Mutating a nanobody against a Cupriavidus DUF3077 domain-containing protein

Target sequence: MTDIEHDDLFRRVGYYDFRAYTQRTSNGLNQGFVLVLHHMMLGTVQSVFRAGKPQAQSAIALAMALEKLQHLVAIAAEDDLPLGSGEQSI

Starting nanobody, numbered sequentially along the chain: EVQLVESGGGLVQPGGSLTLSCAASGFTFSIYGMAWYRQAPGKKRELVAYITSGGVTVYMKSVKGRFTISRDNAKNSVYLQMNSLRAEDTAVYYCAANDPDYGDDYWGQGTLVTVSS

Folding the sequences together gives this model.
Amino acid sequence: MTDIEHDDLFRRVGYYDFRAYTQRTSNGLNQGFVLVLHHMMLGTVQSVFRAGKPQAQSAIALAMALEKLQHLVAIAAEDDLPLGSGEQSI
Amino acid sequence: EVQLVESGGGLVQPGGSLTLSCAASGFTFSIYGMAWYRQAPGKKRELVAYITSGGVTVYMKSVKGRFTISRDNAKNSVYLQMNSLRAEDTAVYYCAANDPDYGDDYWGQGTLVTVSS
């Protein structure tokens, strides 16, 4: 069973939820992000990953976020993610 | 010197298929995202499909399931396979390269696709 889909903005893998999204920057561009929720017995750890650089086209920023989401999902399927607060780099 | 050269446009009947090609030169193709845009008479240019350097694709809703963007980094080329063509797909199609460092996009000259009986 293949559980990876290129156009899926939301994925669940084990105790992780992933959501790709974009936000408008202060100078009118679009920045892609991936929100990661790691659900534990006593709470949820939230982390946000920046995907690429800001883009004039929101669809392009979203494609970058989807690529980042796929990358993070592949890591989570093999092992735990190295999560922390704030912006992450991997 | 950067060049993007589109080819493969033409006249096709509704329900038909075409493959557009874009040959790129003058930049490091493998690190750029690549796009197809189109512009119909009297309308603004719109993004049709985009492919990241890593192969992730996004499509406009009206073409999803009918069009497929792909790239061949060895040939410095990006393609648009267009199936189940409709009259509303008639437009000039442009290849574009998205500058990874906030630079301007590079654009081709366009190739005309006409879908008509």

All structures and binding outcomes here are computed predictions, not measurements.

There is reason to expect that T52M, G54D and T57N together make binding much weaker. In the starting binder, T52 rests on target A63, and both T52 and the G54 backbone hydrogen-bond to target E67. Methionine removes a hydroxyl and aspartate brings like charge near E67, which may explain why no reliable pose emerges.

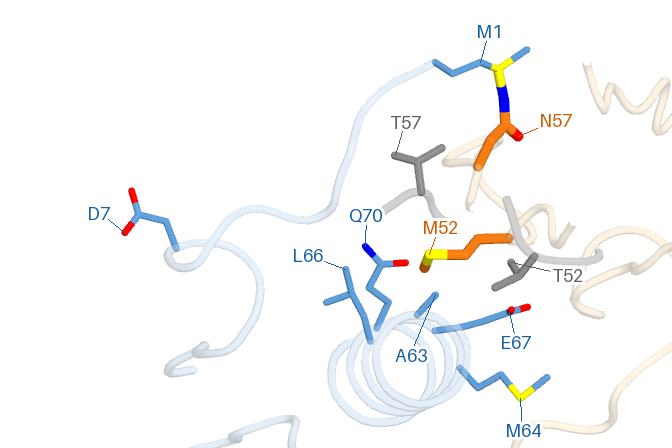
T52M and T57N near target A63 and E67, with old side chains gray, new ones orange and target residues blue. Here and below, any dashes link polar atoms that lie close in one sampled model; the text goes by what most predictions agree on, which may be fewer bonds.

The combination G54N, V56W and N98W, compared with the starting design, is predicted to reduce affinity sharply. Binder V56 lies against target L66 and E67, while binder N98 hydrogen-bonds to target Q55. The variant cannot be placed with confidence, perhaps because the tryptophans are too bulky.

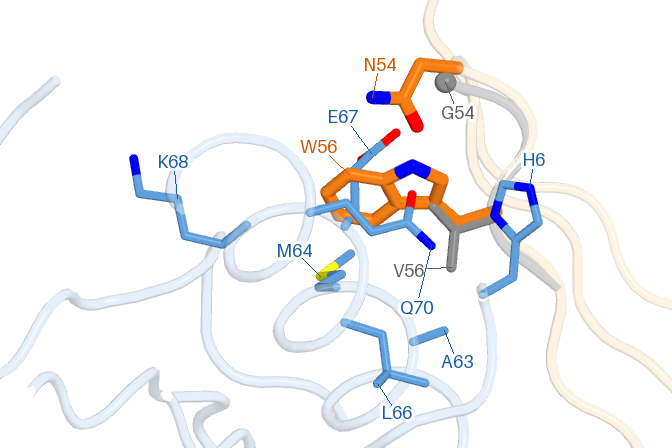
V56W and G54N laid onto the earlier pose, near target L66 and E67.

Our calculations indicate that S53R with G54S favors complex formation. Binder position 53 only grazes target E67, before and after. Binder S54 keeps the backbone hydrogen bond to E67 and adds packing and a side-chain bond, a plausible source of the gain. Binder D99 and P100 also gain backbone bonds to target K53. This variant becomes the incumbent.

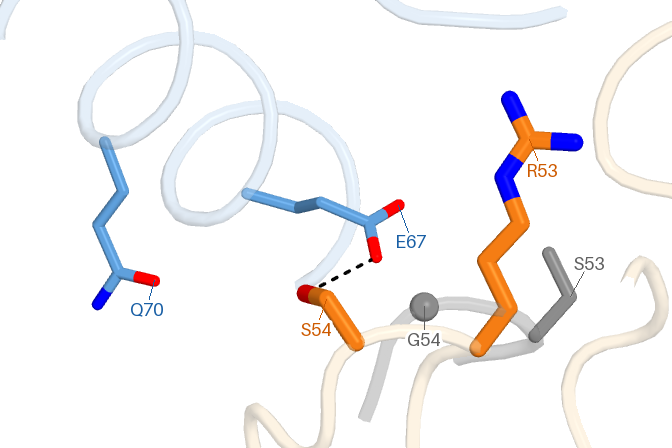
G54S and S53R beside target E67 and Q70.

For T52S, S54G and N98R, predicted binding shows a large loss relative to the incumbent. Binder positions 52 and 54 each keep a hydrogen bond to target E67 but lose their packing, and the S54 hydroxyl is gone. Binder R98 merely brushes target Q55, Q57 and I60, giving up the bond to Q55.

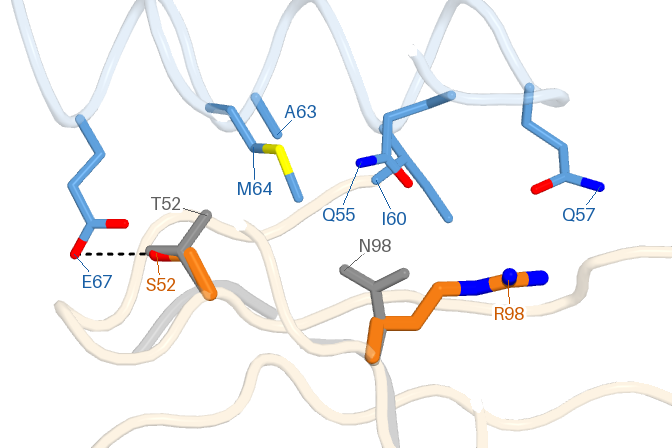
T52S and N98R with target Q55, I60, A63 and E67.

Think of Y50V with R53Q as a downgrade to predicted binding. Binder Y50 spans target I60 and A63, whereas the shorter valine reaches only I60. Binder Q53 grazes target E67 as arginine does, but binder S54 loses its backbone bond to that glutamate. Either loss could contribute.

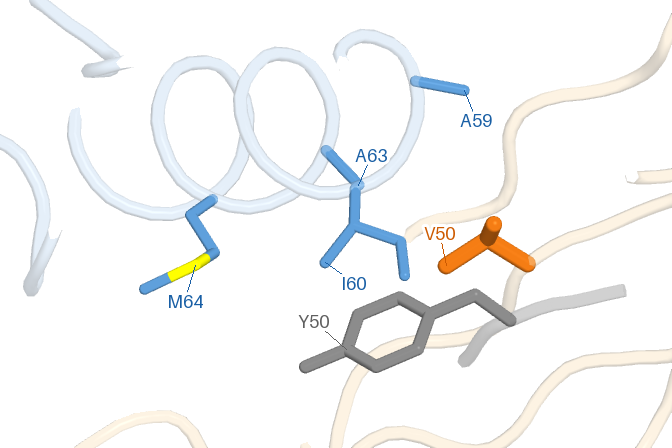
Y50V facing target I60 and A63.

We can expect T52N with P100E to make binding far weaker. In the incumbent, T52 packs and hydrogen-bonds at target E67, while P100 touches target M64 and bonds to the backbone of target K53. No dependable pose remains, possibly because both mutations replace nonpolar surface with polar groups.

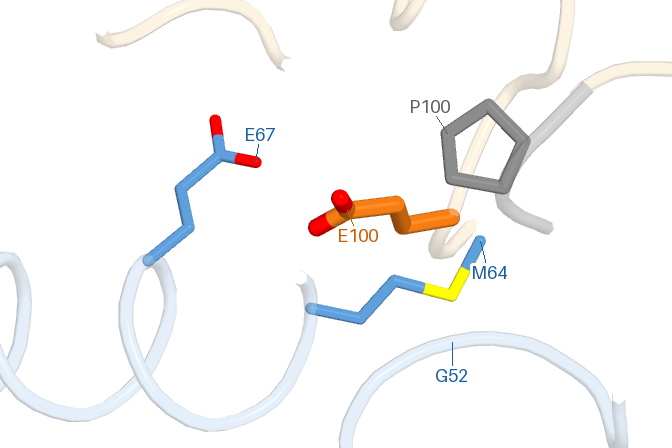
P100E near target M64 and E67.

T52I with D99L, compared with the incumbent, is predicted to reduce affinity greatly. Isoleucine keeps threonine's branching but lacks the hydroxyl that engages target E67. Binder D99 bonds to target K53 through its backbone, and its charge may also suit that lysine. The variant has no convincing placement.

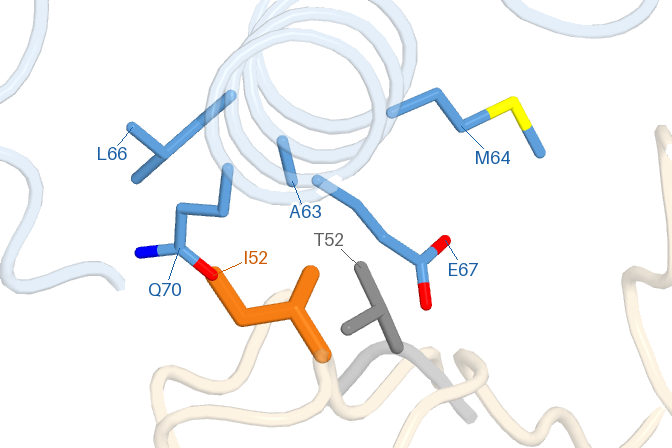
T52I beside target A63 and E67.

Calculations indicate that S54H with V56K strongly disfavors complex formation. Binder S54 hydrogen-bonds to target E67, and binder V56 nestles against target A63, L66 and E67. Although lysine might seem a good partner for glutamate, the variant finds no settled pose, suggesting that compact fit matters more here than charge.

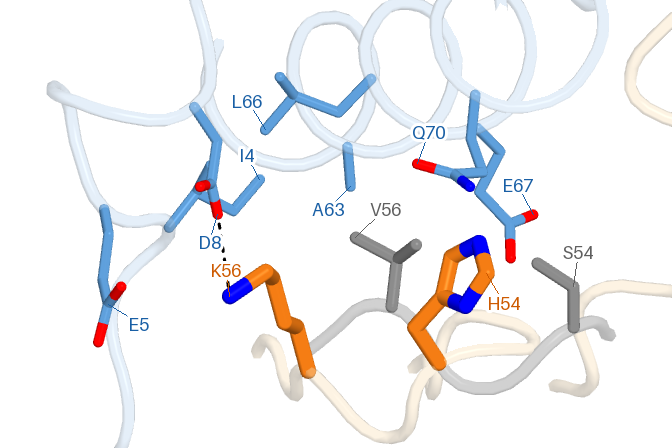
V56K and S54H near target A63, L66 and E67.

For R53N with G103D, the computed result is a large loss of binding relative to the incumbent. Binder N53 gains a backbone bond to target E67, and binder D103 gains one to target K53. However, binder T52, N98 and P100 lose their bonds to target E67, Q55 and K53, respectively. New contacts can come at the expense of established ones.

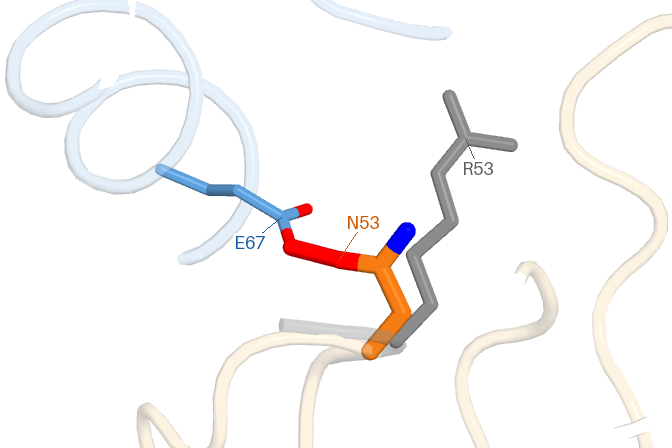
R53N beside target E67.

Think of G103D with D105F as an upgrade to predicted binding. Binder D103 forms a salt bridge with target K53, which glycine scarcely reaches. Binder F105 meets the hydrophobic target I60, whereas D105 makes no lasting contact. These additions apparently outweigh the contacts lost by binder Y50 (to target A63) and P100 (to target K53 and M64). Both mutations are carried forward.

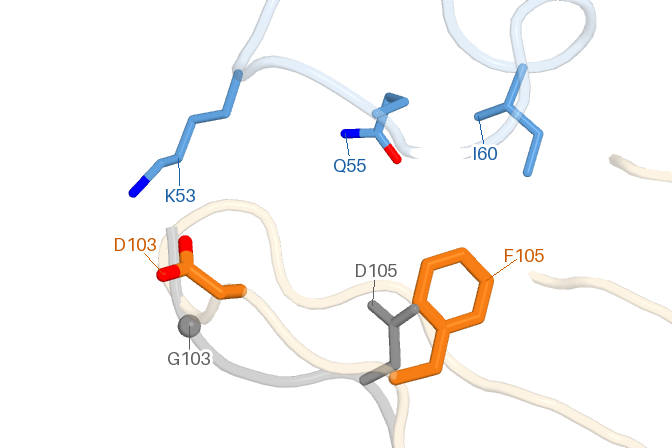
G103D and D105F near target K53, Q55 and I60, with the old binder laid onto the new pose.

There is reason to expect that G55R with N98R makes binding much weaker. Binder G55 has no consistent target partner, while binder N98 hydrogen-bonds to target Q55. The modelled placement becomes uncertain. Arginine may be too long to preserve that bond, and losing glycine may strain the CDR2 loop.

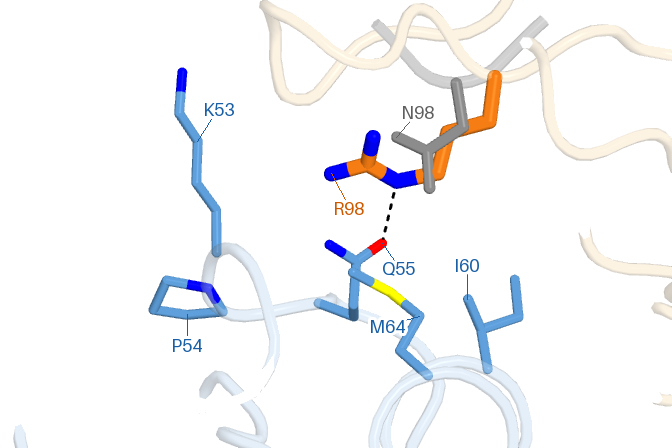
N98R near target K53, Q55 and I60.

The combination N98F, P100Y and D101E, compared with the incumbent, is predicted to reduce affinity steeply. Phenylalanine cannot supply the side-chain bond to target Q55. Binder P100 skims target K53 and binder D101 bonds to it through the backbone, so replacing them may reshape CDR3, though no trustworthy pose is available to show it.

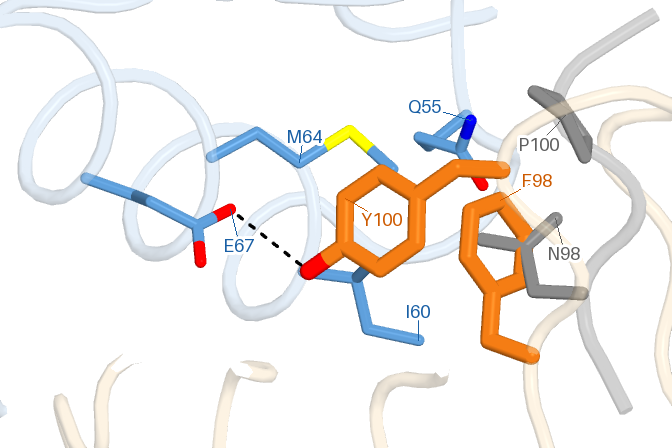
N98F and P100Y near target Q55, I60 and M64.

Our calculations indicate that R53S with F105L strongly disfavors complex formation. The binder adopts a different pose, in which its S53 gains a backbone bond to target E67 but its L105 loses hold of target I60. The aromatic ring may offer a reach that leucine lacks, although the two mutations cannot be separated.

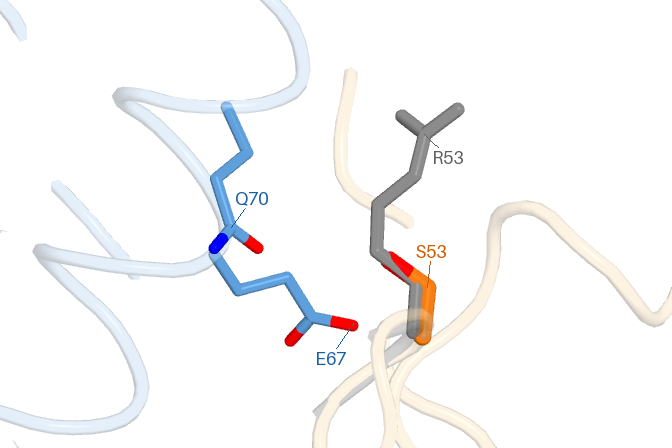
R53S near target E67 and Q70, with the old binder laid onto the new pose.

For S54Y, V56R and T57Y, modelled binding falls far below that of the incumbent. Binder T57 only brushes target D3, but binder S54 and V56 fit closely against the target helix around E67. Large replacements probably crowd this patch, and no reliable pose results.

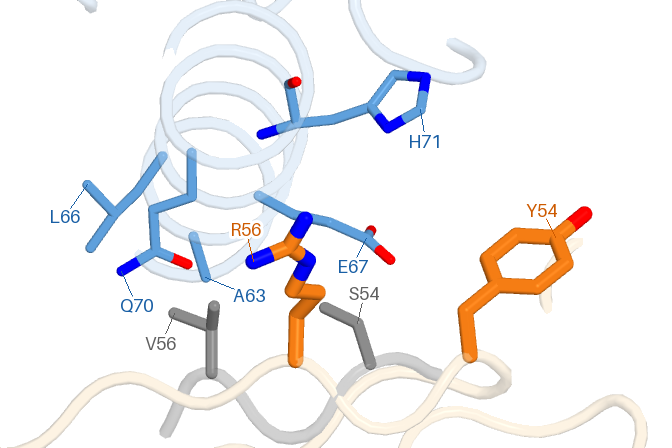
V56R and S54Y near target L66, E67 and Q70.

Think of S54G with N98R as a major downgrade to predicted binding. Glycine removes the hydroxyl that bonds to target E67, and arginine replaces the amide that bonds to target Q55. Disturbing both polar anchors may be why the binder cannot be placed with any certainty.

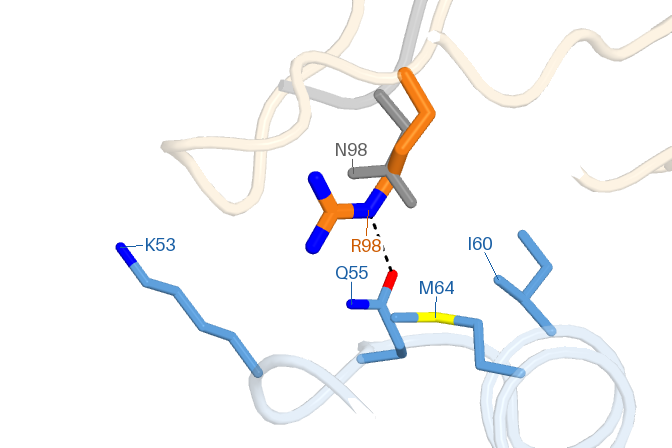
N98R beside target Q55, I60 and M64.

We can expect Y50I with P100V to make binding far weaker. In the incumbent, Y50 leans on target I60 and P100 lightly touches target K53. The variant has no well-defined pose, perhaps because it gives up both a broad aromatic surface and proline's restraint on the loop.

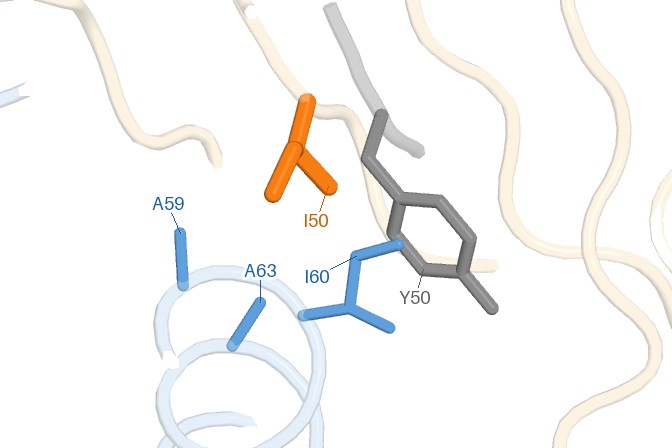
Y50I facing target A59, I60 and A63.

The combination S30P, R53K and N98H, compared with the incumbent, is predicted to enhance affinity. Binder position 30 still lacks a stable target contact, binder K53 grazes target E67 as arginine does, and binder H98 retains the hydrogen bond to target Q55. These contacts alone do not explain the gain, which may be indirect: binder Y50 regains target A63, while binder P100 regains target M64 and adds a backbone bond to Q55. All three mutations are kept.

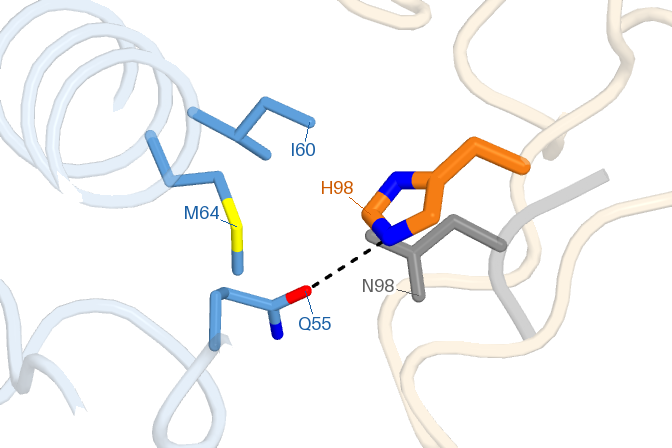
N98H near target Q55, I60 and M64.

This last variant is the best overall and is predicted to bind far better than the start, from which it differs by S30P, S53K, G54S, N98H, G103D and D105F.

Final nanobody: EVQLVESGGGLVQPGGSLTLSCAASGFTFPIYGMAWYRQAPGKKRELVAYITKSGVTVYMKSVKGRFTISRDNAKNSVYLQMNSLRAEDTAVYYCAAHDPDYDDFYWGQGTLVTVSS

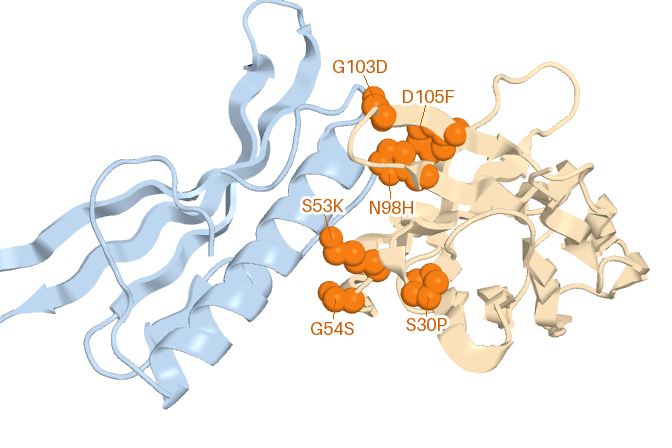
The whole final complex, with the target pale blue, the binder pale orange and side chains that differ from the start as orange spheres.

The predictions favor compact CDR2 side chains against the target helix: binder T52 and S54 offer hydroxyls to target E67, while binder V56 covers target A63, L66 and E67. They also favor aromatic rings at binder positions 50 and 105 against target I60, proline at 100 beside target M64, and a moderately sized hydrogen-bonding residue, histidine or asparagine, at 98 for target Q55. In the final model, binder D103 rests on target Q55 and bonds to the backbone of target A56. Binder Y37 engages target Q57, and binder V58, Y59, K61 and K64 hold the target's N-terminal loop.

The predictions disfavor variants that replace binder T52 or Y50, put bulky or charged residues at 54 and 56, or place arginine, phenylalanine or tryptophan at 98. Because every variant combines mutations, each of these preferences is an inference, but together they point to close fit and preserved hydrogen bonds at target E67 and Q55.